# An antibody against RusA, side chain by side chain

A lysine stands on a strand of our target, the crossover junction endodeoxyribonuclease RusA, with an aromatic ring from each chain of an antibody Fv resting against it. We explore the surface around it by mutating the antibody. The structures are models, and every effect on binding comes from a calculation rather than a measurement.

Target sequence: MSKLKLGEELINLTEFFMAMEPPTVTHQEHKVTIVNGRPVFYDPPELKAAKEKLIGNLYKYRIMEPYRTGVRLITKWCFPKKEHKDGEYRITKPDTDNLQKMLKDCMTLVGFWKDDALVASEITEKFWAKTPGIYIRIEEL

Starting antibody: VH: EVQLVESGGGLVQPGGSLRLSCAASGFTISSRYIHWVRQAPGKGLEWVARIYARSRTTRYADSVKGRFTISADTSKNTAYLQMNSLRAEDTAVYYCSRNLNPTSPALSVWGQGTLVTVSS VL: DIQMTQSPSSLSASVGDRVTITCRASQDILDFLAWYQQKPGKAPKLLIYSADDLQSGVPSRFSGSRSGTDFTLTISSLQPEDFATYYCQQADFITHTFGQGTKVEIK

Structure prediction before any mutation:
């Protein structure tokens, strides 16, 4: 039995689960310091570390060609459940918008797209989970 | 009570088409994954397809890609499996099922199954 | 895709016996492993999810465990209603592969 090549349609879909403890430190505020009498904005050390961890995990799932058209980004943020029930929605910080901003910045740096403006549709949920990680799916629009 | 009820099975010739329905009650399918799992006579379980109805995200087993389409109609609280270009090896009892919770994809709710027979 | 290999394919046992069924994943699947029981003419029934969590309403004689990519279903004291076929499944967000099944028969 020969295998059919469906590369165009299969290339248009990215889906994976990153096994990791999702970061709880997010892009809330830029820190400001004074250099030569002028304000300079920078990421706090803990935010920089969270981004580096995300980039390191995302790199395992890097794609050969960045998305160049509009996409839908679907995410599930699965935080360690501790005393919560597996599958319970997380209704505490970090906020979903801050998580998504950090993730999209990191995905841009890894090369999923040239500009996160291409993410025209987002569906995101956050949970307490027995198996921590981040589910990611990208669909071309 | 949480229930799934399959319907639409029957006898069909090779190359034919059939549409299965999975009617849900006791919960809303929009927040769940709905799966189709089949079992050929005397054989084991084979996963076929699933859909997350809220986002309409789908996945298919390699054995059915291009021939089967899973869909959902949230207004009718029903999922469907459109089966085209049917082959003898598609003969099976087809179950629909639902995930346990959003972070545990194990299949906790099952229908009774519907028999599809593909034969000349 | 990942292959799920169950062993044994079948076994014979008596009421009261301790029964162990194993399932090996061809790749790391974390804790994303479920166990199902199926009796003839019936739909499968979830027993264990996430490798070792007991589903609501399932008797405590059933348990699951994981060591790397090896997963085990144990029935501590087999009851007459436990004669059935058991399936493991990779149950994660992306892939949903079943093992081939293990038939547990009365001796």
């Amino acid at each position: 039995m020969s295998k059919l090549k469906l590369g165009e349609e299969l290339i248009n879909l990215t889906e994976f689960f990153m096994a990791m403890e999702p970061p709880t430190v997010t892009h809330q505020e830029h820190k400001v310091t004074i250099v030569n009498g002028r304000p300079v904005f920078y990421d706090p050390p803990e935010l920089k570390a969270a981004k580096e961890k995300l980039i390191g995990n995302l790199y395992k799932y890097r794609i050969m060609e960045p998305y160049r058209t509009g996409v839908r980004l679907i995410t599930k943020w699965c935080f360690p459940k501790k005393e919560h029930k597996d599958g319970e929605y997380r209704i505490t910080k970090p906020d979903t918008d801050n998580l998504q901003k950090m993730l999209k910045d990191c995905m841009t740096l890894v090369g999923f797209w040239k500009d996160d403006a291409l993410v025209a549709s987002e569906i995101t949920e956050k949970f307490w989970a027995k198996t921590p990680g981040i589910y990611i799916r990208i669909e071309e629009l | 009570e949480v229930q799934l009820v399959e319907s639409g099975g029957g006898l069909v010739q090779p190359g034919g088409s059939l549409r299965l329905s999975c009617a849900a009650s006791g919960f809303t399918i929009s927040s769940r994954y709905i799966h189709w799992v089949r079992q050929a006579p005397g054989k084991g379980l084979e996963w076929v397809a699933r859909i997350y109805a809220r986002s309409r995200t789908t996945r298919y087993a390699d054995s059915v890609k291009g021939r089967f389409t899973i869909s959902a109609d949230t207004s009718k609280n029903t999922a469907y499996l459109q089966m085209n270009s049917l082959r003898a090896e598609d003969t099976a009892v087809y179950y629909c099922s639902r995930n346990l919770n959003p972070t545990s994809p194990a299949l906790s709710v099952w229908g009774q199954g519907t028999l599809v027979t593909v034969s000349s | 895709d990942i292959q799920m290999t169950q062993s044994p394919s079948s076994l014979s046992a008596s009421v009261g016996d301790r029964v162990t069924i194993t399932c090996r994943a061809s790749q790391d699947i974390l804790d994303f492993l479920a166990w199902y029981q199926q009796k003839p003419g019936k739909a499968p029934k979830l027993l264990i999810y996430s490798a070792d969590d007991l589903q609501s309403g399932v008797p405590s004689r059933f348990s699951g465990s994981r060591s790397g990519t090896d997963f085990t279903l144990t029935i501590s004291s087999l009851q007459p209603e436990d004669f059935a076929t058991y399936y493991c499944q990779q149950a994660d967000f992306i892939t949903h592969t079943f093992g081939q099944g293990t038939k547990v028969e009365i001796k």

H: and L: mark the antibody's heavy and light chains, each numbered sequentially, and target residues have no prefix. Our lysine is K76. CDR-H2 faces E15, E125 and R137, while CDR-H3 reaches F127 and the loop at D86. The light chain covers F17, Y135 and the loop at K130. Each step starts from the best design so far, which we call the reference.

## The heavy-chain loops around K76 and F127

We begin with H:S55->D and H:T103->I, which together are predicted to improve binding. In CDR-H3, isoleucine gives up threonine's hydrogen bonds to D86 and the G87 backbone, keeps the packing against G87, F127 and A129, and adds C78. A nonpolar side chain plausibly suits this largely nonpolar patch, though H:D55, still against I74 and I123, may contribute. Both mutations enter the reference.

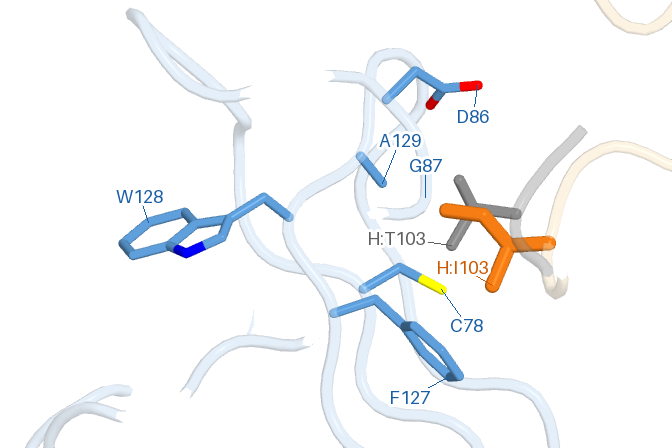
H:T103->I, with the old side chain gray, the new one orange, and target residues including C78, G87 and F127 blue. Here and below, any dashes link polar atoms that lie close in one sampled model; some don't hold up in repeat predictions, and the text doesn't count them.

Further along CDR-H3, H:S104->N with H:P105->Y is also predicted to improve binding. The longer asparagine hydrogen-bonds to D86, which serine only grazes. The tyrosine just brushes K76, but H:Y33 and the H:P102 backbone now hydrogen-bond to that lysine, so perhaps replacing proline lets the loop settle differently. We carry both forward.

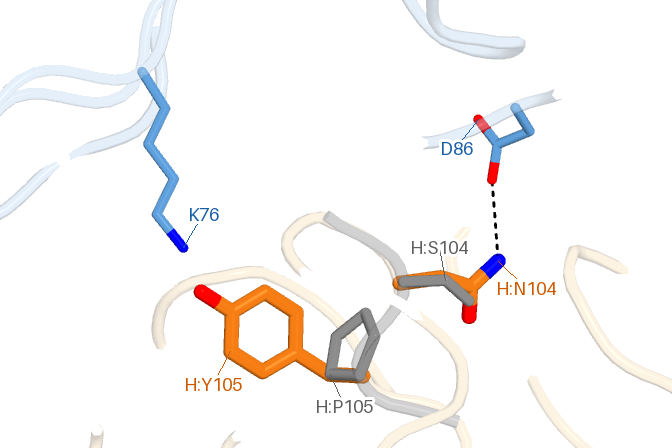
H:S104->N and H:P105->Y with K76 and D86.

Next, H:Y52->E and H:P102->L leave predicted binding about the same. Glutamate loses the tyrosine's glancing contacts with K76, Y89 and E125. Leucine preserves proline's backbone bond to K76 and its packing against F127, and adds Y89. The pair brings no net gain, so the reference stays.

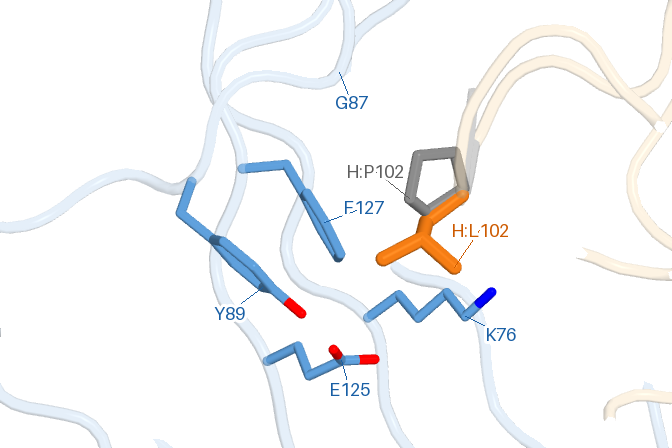
H:P102->L among K76, Y89 and F127.

In CDR-H2, H:R50->M plus H:Y52->F makes little difference to predicted binding. Neither new side chain holds a contact. The arginine forms a salt bridge with E15 but also lies near the positive R137, so removing it may cancel an attraction and a repulsion together. We keep neither mutation.

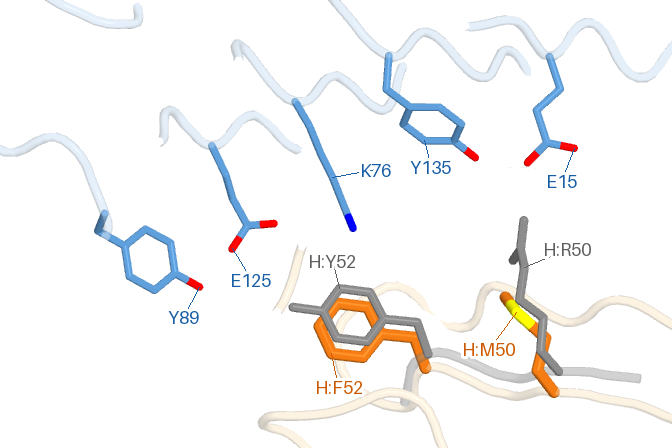
H:R50->M and H:Y52->F with E15, K76, Y89 and E125.

Combining H:R54->K with H:I103->L is predicted to impair binding. Lysine retains arginine's hydrogen bond to Y89 and salt bridge with E125, and leucine meets the same residues as isoleucine. Next door, H:N104 loses its bond to D86, but otherwise the contacts offer little explanation.

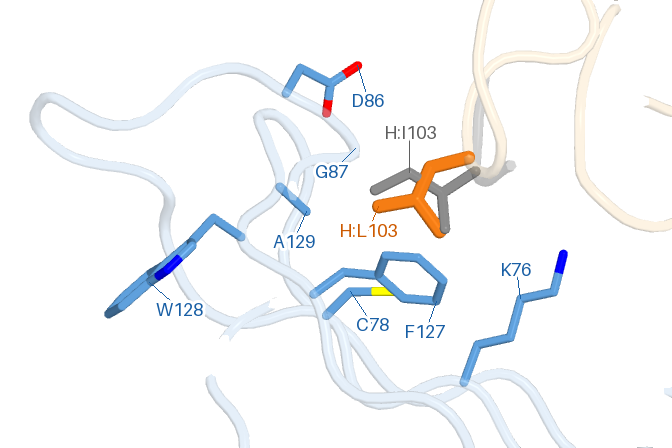
H:I103->L beside C78, D86, G87 and F127.

The same H:I103->L, now with H:T57->Q, is again predicted to impair binding. Glutamine adds I74 to its contact with R137, and leucine adds K76, yet H:N101 leaves G87, H:N104 loses its D86 bond and L:L30 leaves T131. Leucine is common to both steps, which suggests that isoleucine's branching fits better, although neither step tests it alone. The reference stands.

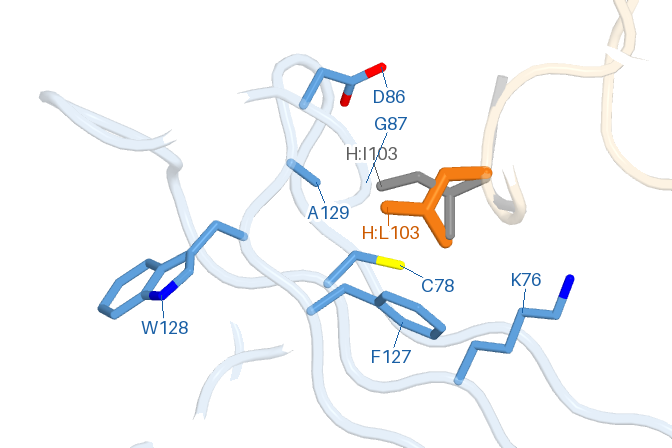
H:I103->L with K76, C78, F127 and A129.

## The F17 patch, the K130 loop and their neighbours

On the light chain, L:D31->E and L:F93->Y are predicted to leave binding essentially unchanged. In CDR-L1, glutamate keeps the hydrogen bond to T131 but loses the K130 salt bridge. In CDR-L3, tyrosine slips away from K76 while its ring stays against F17 and Y135. Neither is adopted.

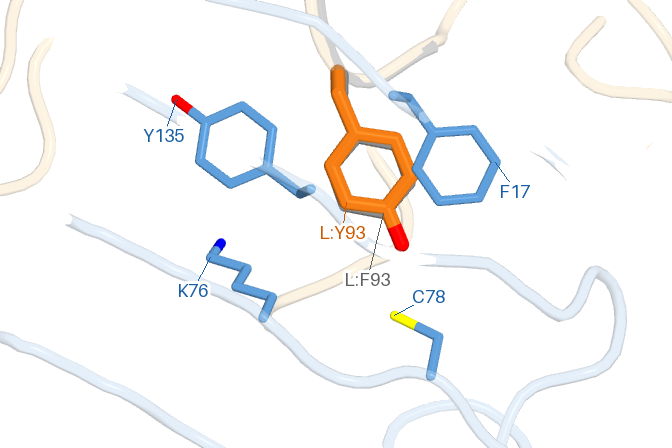
L:F93->Y with F17, K76 and Y135.

Pairing L:F93->Y with H:R50->Q also has no clear effect on predicted binding. This time tyrosine keeps all of phenylalanine's partners, so either ring seems acceptable. Glutamine, like methionine earlier, gives up both the E15 bridge and the closeness to R137. The bond from H:N104 to D86 also disappears, which hints that it is dispensable. We stay with the reference.

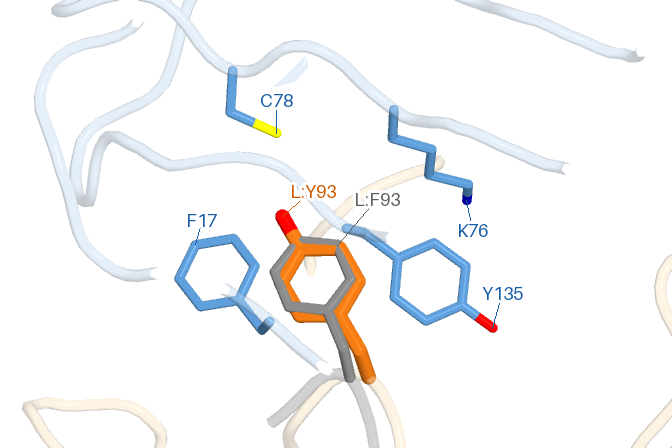
L:F93->Y amid F17, K76, C78 and Y135.

With H:Y33->T and L:D53->R, predicted binding again holds level. Threonine in CDR-H1 loses the hydrogen bond to K76, and arginine in CDR-L2 packs beside K130, putting a like charge in place of a salt bridge. That sounds costly, but H:Y52 now rests against K76 and hydrogen-bonds to E125, which may compensate. Neither mutation goes forward.

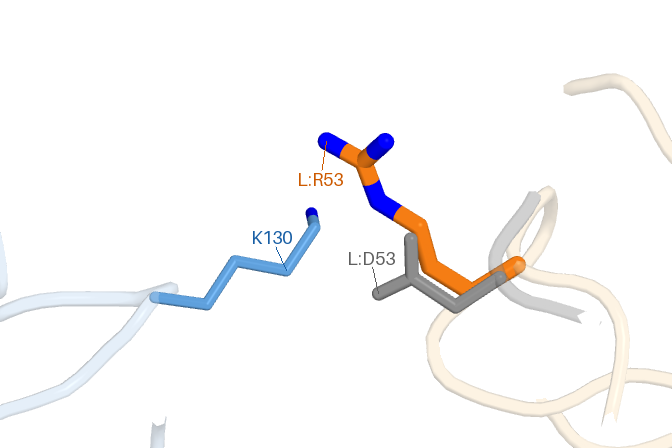
L:D53->R beside K130.

The pair H:I103->A and L:F32->Y is predicted to impair binding severely. Alanine only skims G87, F127 and A129 and no longer reaches C78, and the H:P102 backbone loses its bond to K76. The new tyrosine keeps phenylalanine's contacts with F17 and T131. Lost bulk at H:103 is therefore the likelier cause, though the added hydroxyl is not tested separately.

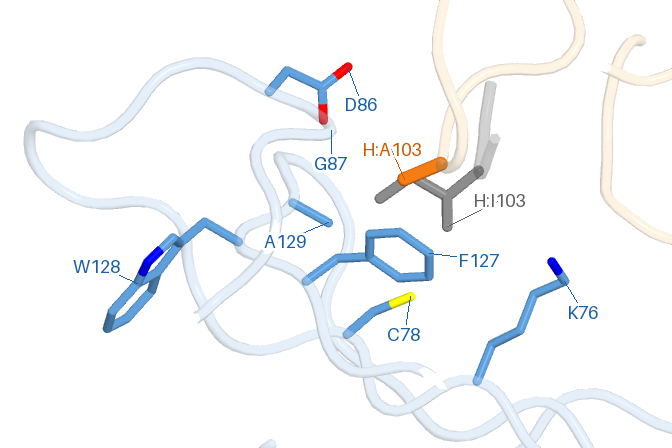
H:I103->A with C78, G87, F127 and A129.

Now take H:N104->S and L:L30->G, which are predicted to impair binding greatly. Serine returns to a faint contact with D86, and glycine removes leucine's packing against F17, A19 and T131. We have seen the D86 bond vanish without a net cost, so suspicion falls mainly on the missing leucine, and perhaps on a more flexible CDR-L1.

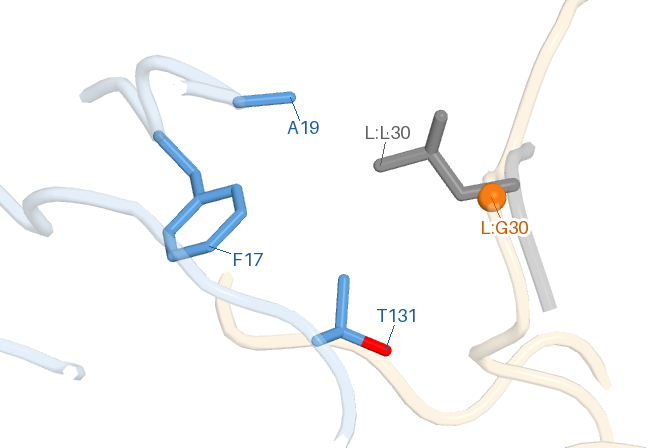
L:L30->G with F17, A19 and T131.

Within CDR-L1, L:D31->H and L:F32->N are predicted to impair binding as well. Histidine leans on K130 but lacks aspartate's salt bridge to it and hydrogen bond to T131. The small, polar asparagine loses F17 and hardly reaches T131. Either loss could matter. As in the previous two steps, we discard the mutations.

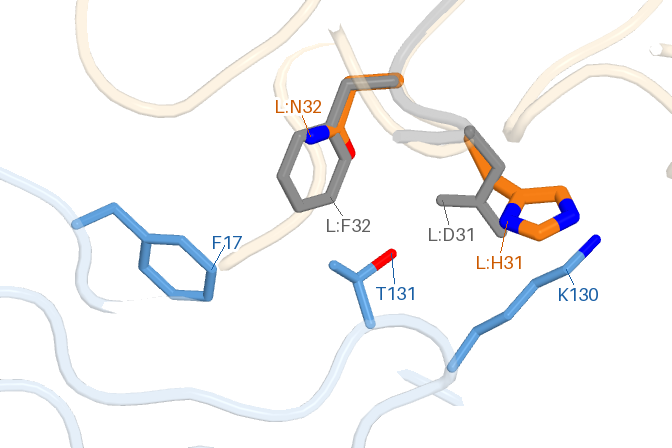
L:D31->H and L:F32->N with F17, K130 and T131.

## Across both chains, from K130 to E15

Together, H:Y33->P and L:S50->H are predicted to improve binding. Proline has no lasting target contact, and K76 loses its hydrogen bonds to H:Y33 and the H:P102 backbone, gaining a salt bridge with H:D55 instead. Histidine still lies against K130, without the backbone hydrogen bond seen with serine. The new charge pair may outweigh these losses and that of the H:N104 bond to D86, but we cannot credit either mutation alone. Both join the reference.

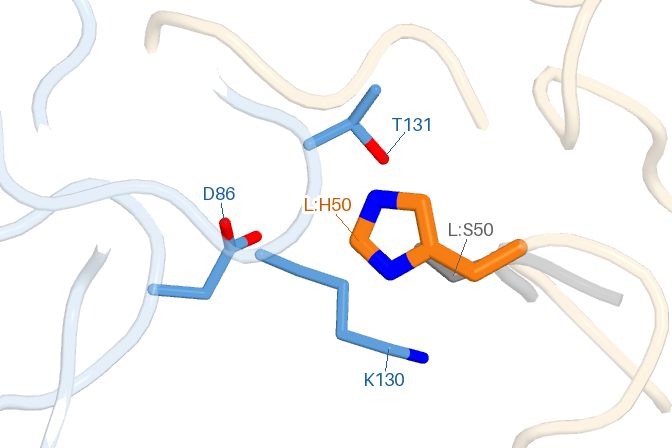
L:S50->H with D86, K130 and T131.

From there, H:D55->F with H:T57->D is predicted to impair binding. Phenylalanine packs against I123 and E125 but sacrifices the K76 salt bridge. The new aspartate bridges to R137 while approaching the negative E15. Although K76 picks up hydrogen bonds from CDR-H3, the exchange suggests that an acid is better placed at H:55, where we leave it.

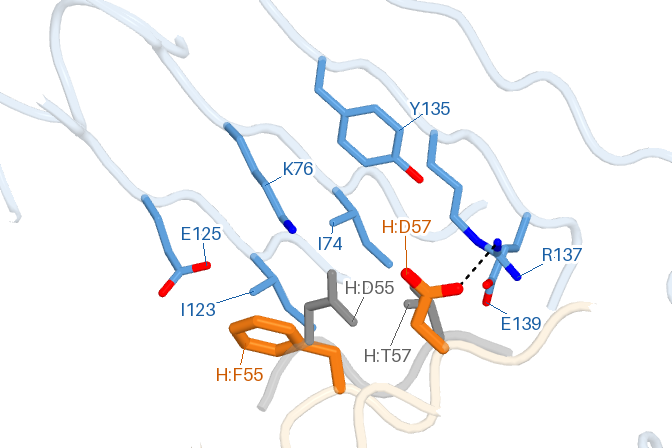
H:D55->F and H:T57->D with K76, I123, E125 and R137.

The step combining L:H50->Q and L:F93->T is likewise predicted to impair binding. Glutamine stays against K130 and adds hydrogen bonds there and at T131, whereas threonine keeps only Y135, losing F17 and K76. Since tyrosine is tolerated at L:93, the missing aromatic ring is a reasonable explanation. The reference holds.

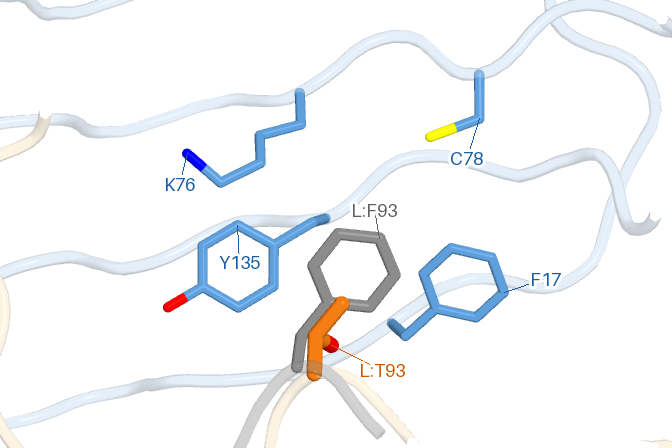
L:F93->T with F17, K76 and Y135.

For H:R59->G and L:D31->Q, the prediction is no appreciable change in binding. Glycine drops an E15 salt bridge along with a like-charge approach to R137, echoing the trade at H:50. Glutamine loses aspartate's hold on T131 and merely brushes K130. We take up neither.

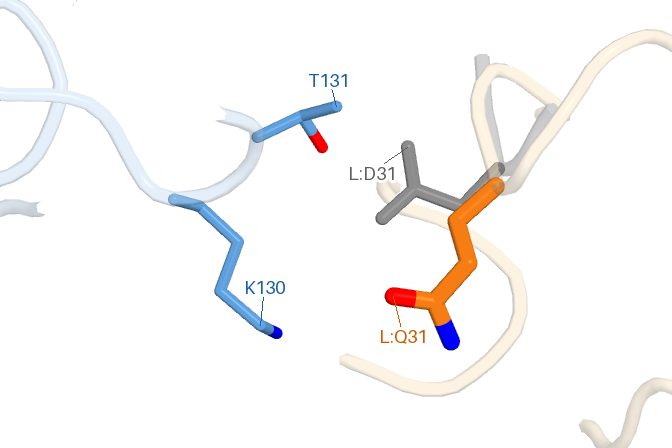
L:D31->Q beside K130 and T131.

Introducing H:R54->H and L:I94->H is predicted to impair binding. The heavy-chain histidine rests against E125 but loses arginine's hydrogen bond to Y89. The light-chain histidine touches E15 and F16, as isoleucine does. Shorter reach at H:54 or greater polarity at L:94 could be responsible, and we set both aside.

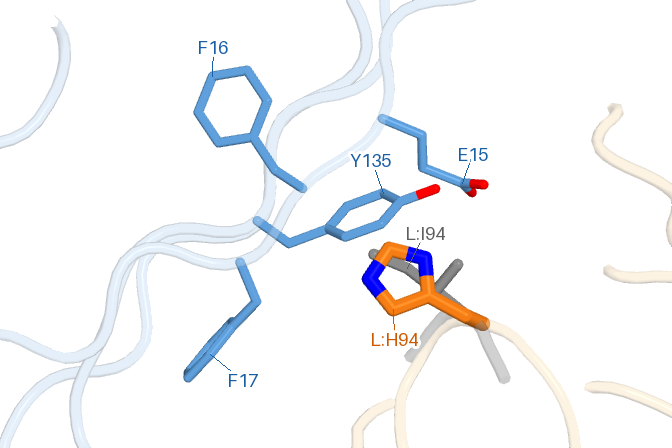
L:I94->H with E15, F16, F17 and Y135.

## The interface as a whole

The best design carries H:Y33->P, H:S55->D, H:T103->I, H:S104->N, H:P105->Y and L:S50->H. It is predicted to bind far better than the starting antibody, and its interface is modelled with confidence.

Final sequence: VH: EVQLVESGGGLVQPGGSLRLSCAASGFTISSRPIHWVRQAPGKGLEWVARIYARDRTTRYADSVKGRFTISADTSKNTAYLQMNSLRAEDTAVYYCSRNLNPINYALSVWGQGTLVTVSS VL: DIQMTQSPSSLSASVGDRVTITCRASQDILDFLAWYQQKPGKAPKLLIYHADDLQSGVPSRFSGSRSGTDFTLTISSLQPEDFATYYCQQADFITHTFGQGTKVEIK

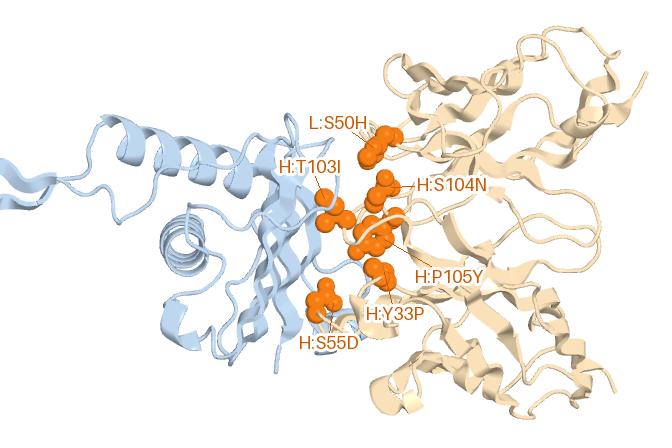
The final complex, with RusA pale blue, the antibody pale orange and the side chains that differ from the start as orange spheres.

So what does RusA want from a binder? Because the mutations come in pairs, each preference is an inference. The predictions favor a substantial nonpolar side chain at H:103, with isoleucine the best tried, against C78, G87, F127 and A129. They also favor hydrophobic cover over F17, from leucine at L:30 and aromatic rings at L:32 and L:93.

Around these patches, the favored design has an acid at H:55 for K76, arginine at H:54 reaching Y89, and isoleucine at L:94 against E15 and F16. H:N101 bonds to D86 and L:D52 pairs with K130, though neither is varied. The arginines at H:50 and H:59 each look replaceable, perhaps because R137 offsets their attraction to E15.

Above all, the predictions argue against shrinking the side chains that cover F127 and F17, and against counting on extra hydrogen bonds nearby to make up for lost packing.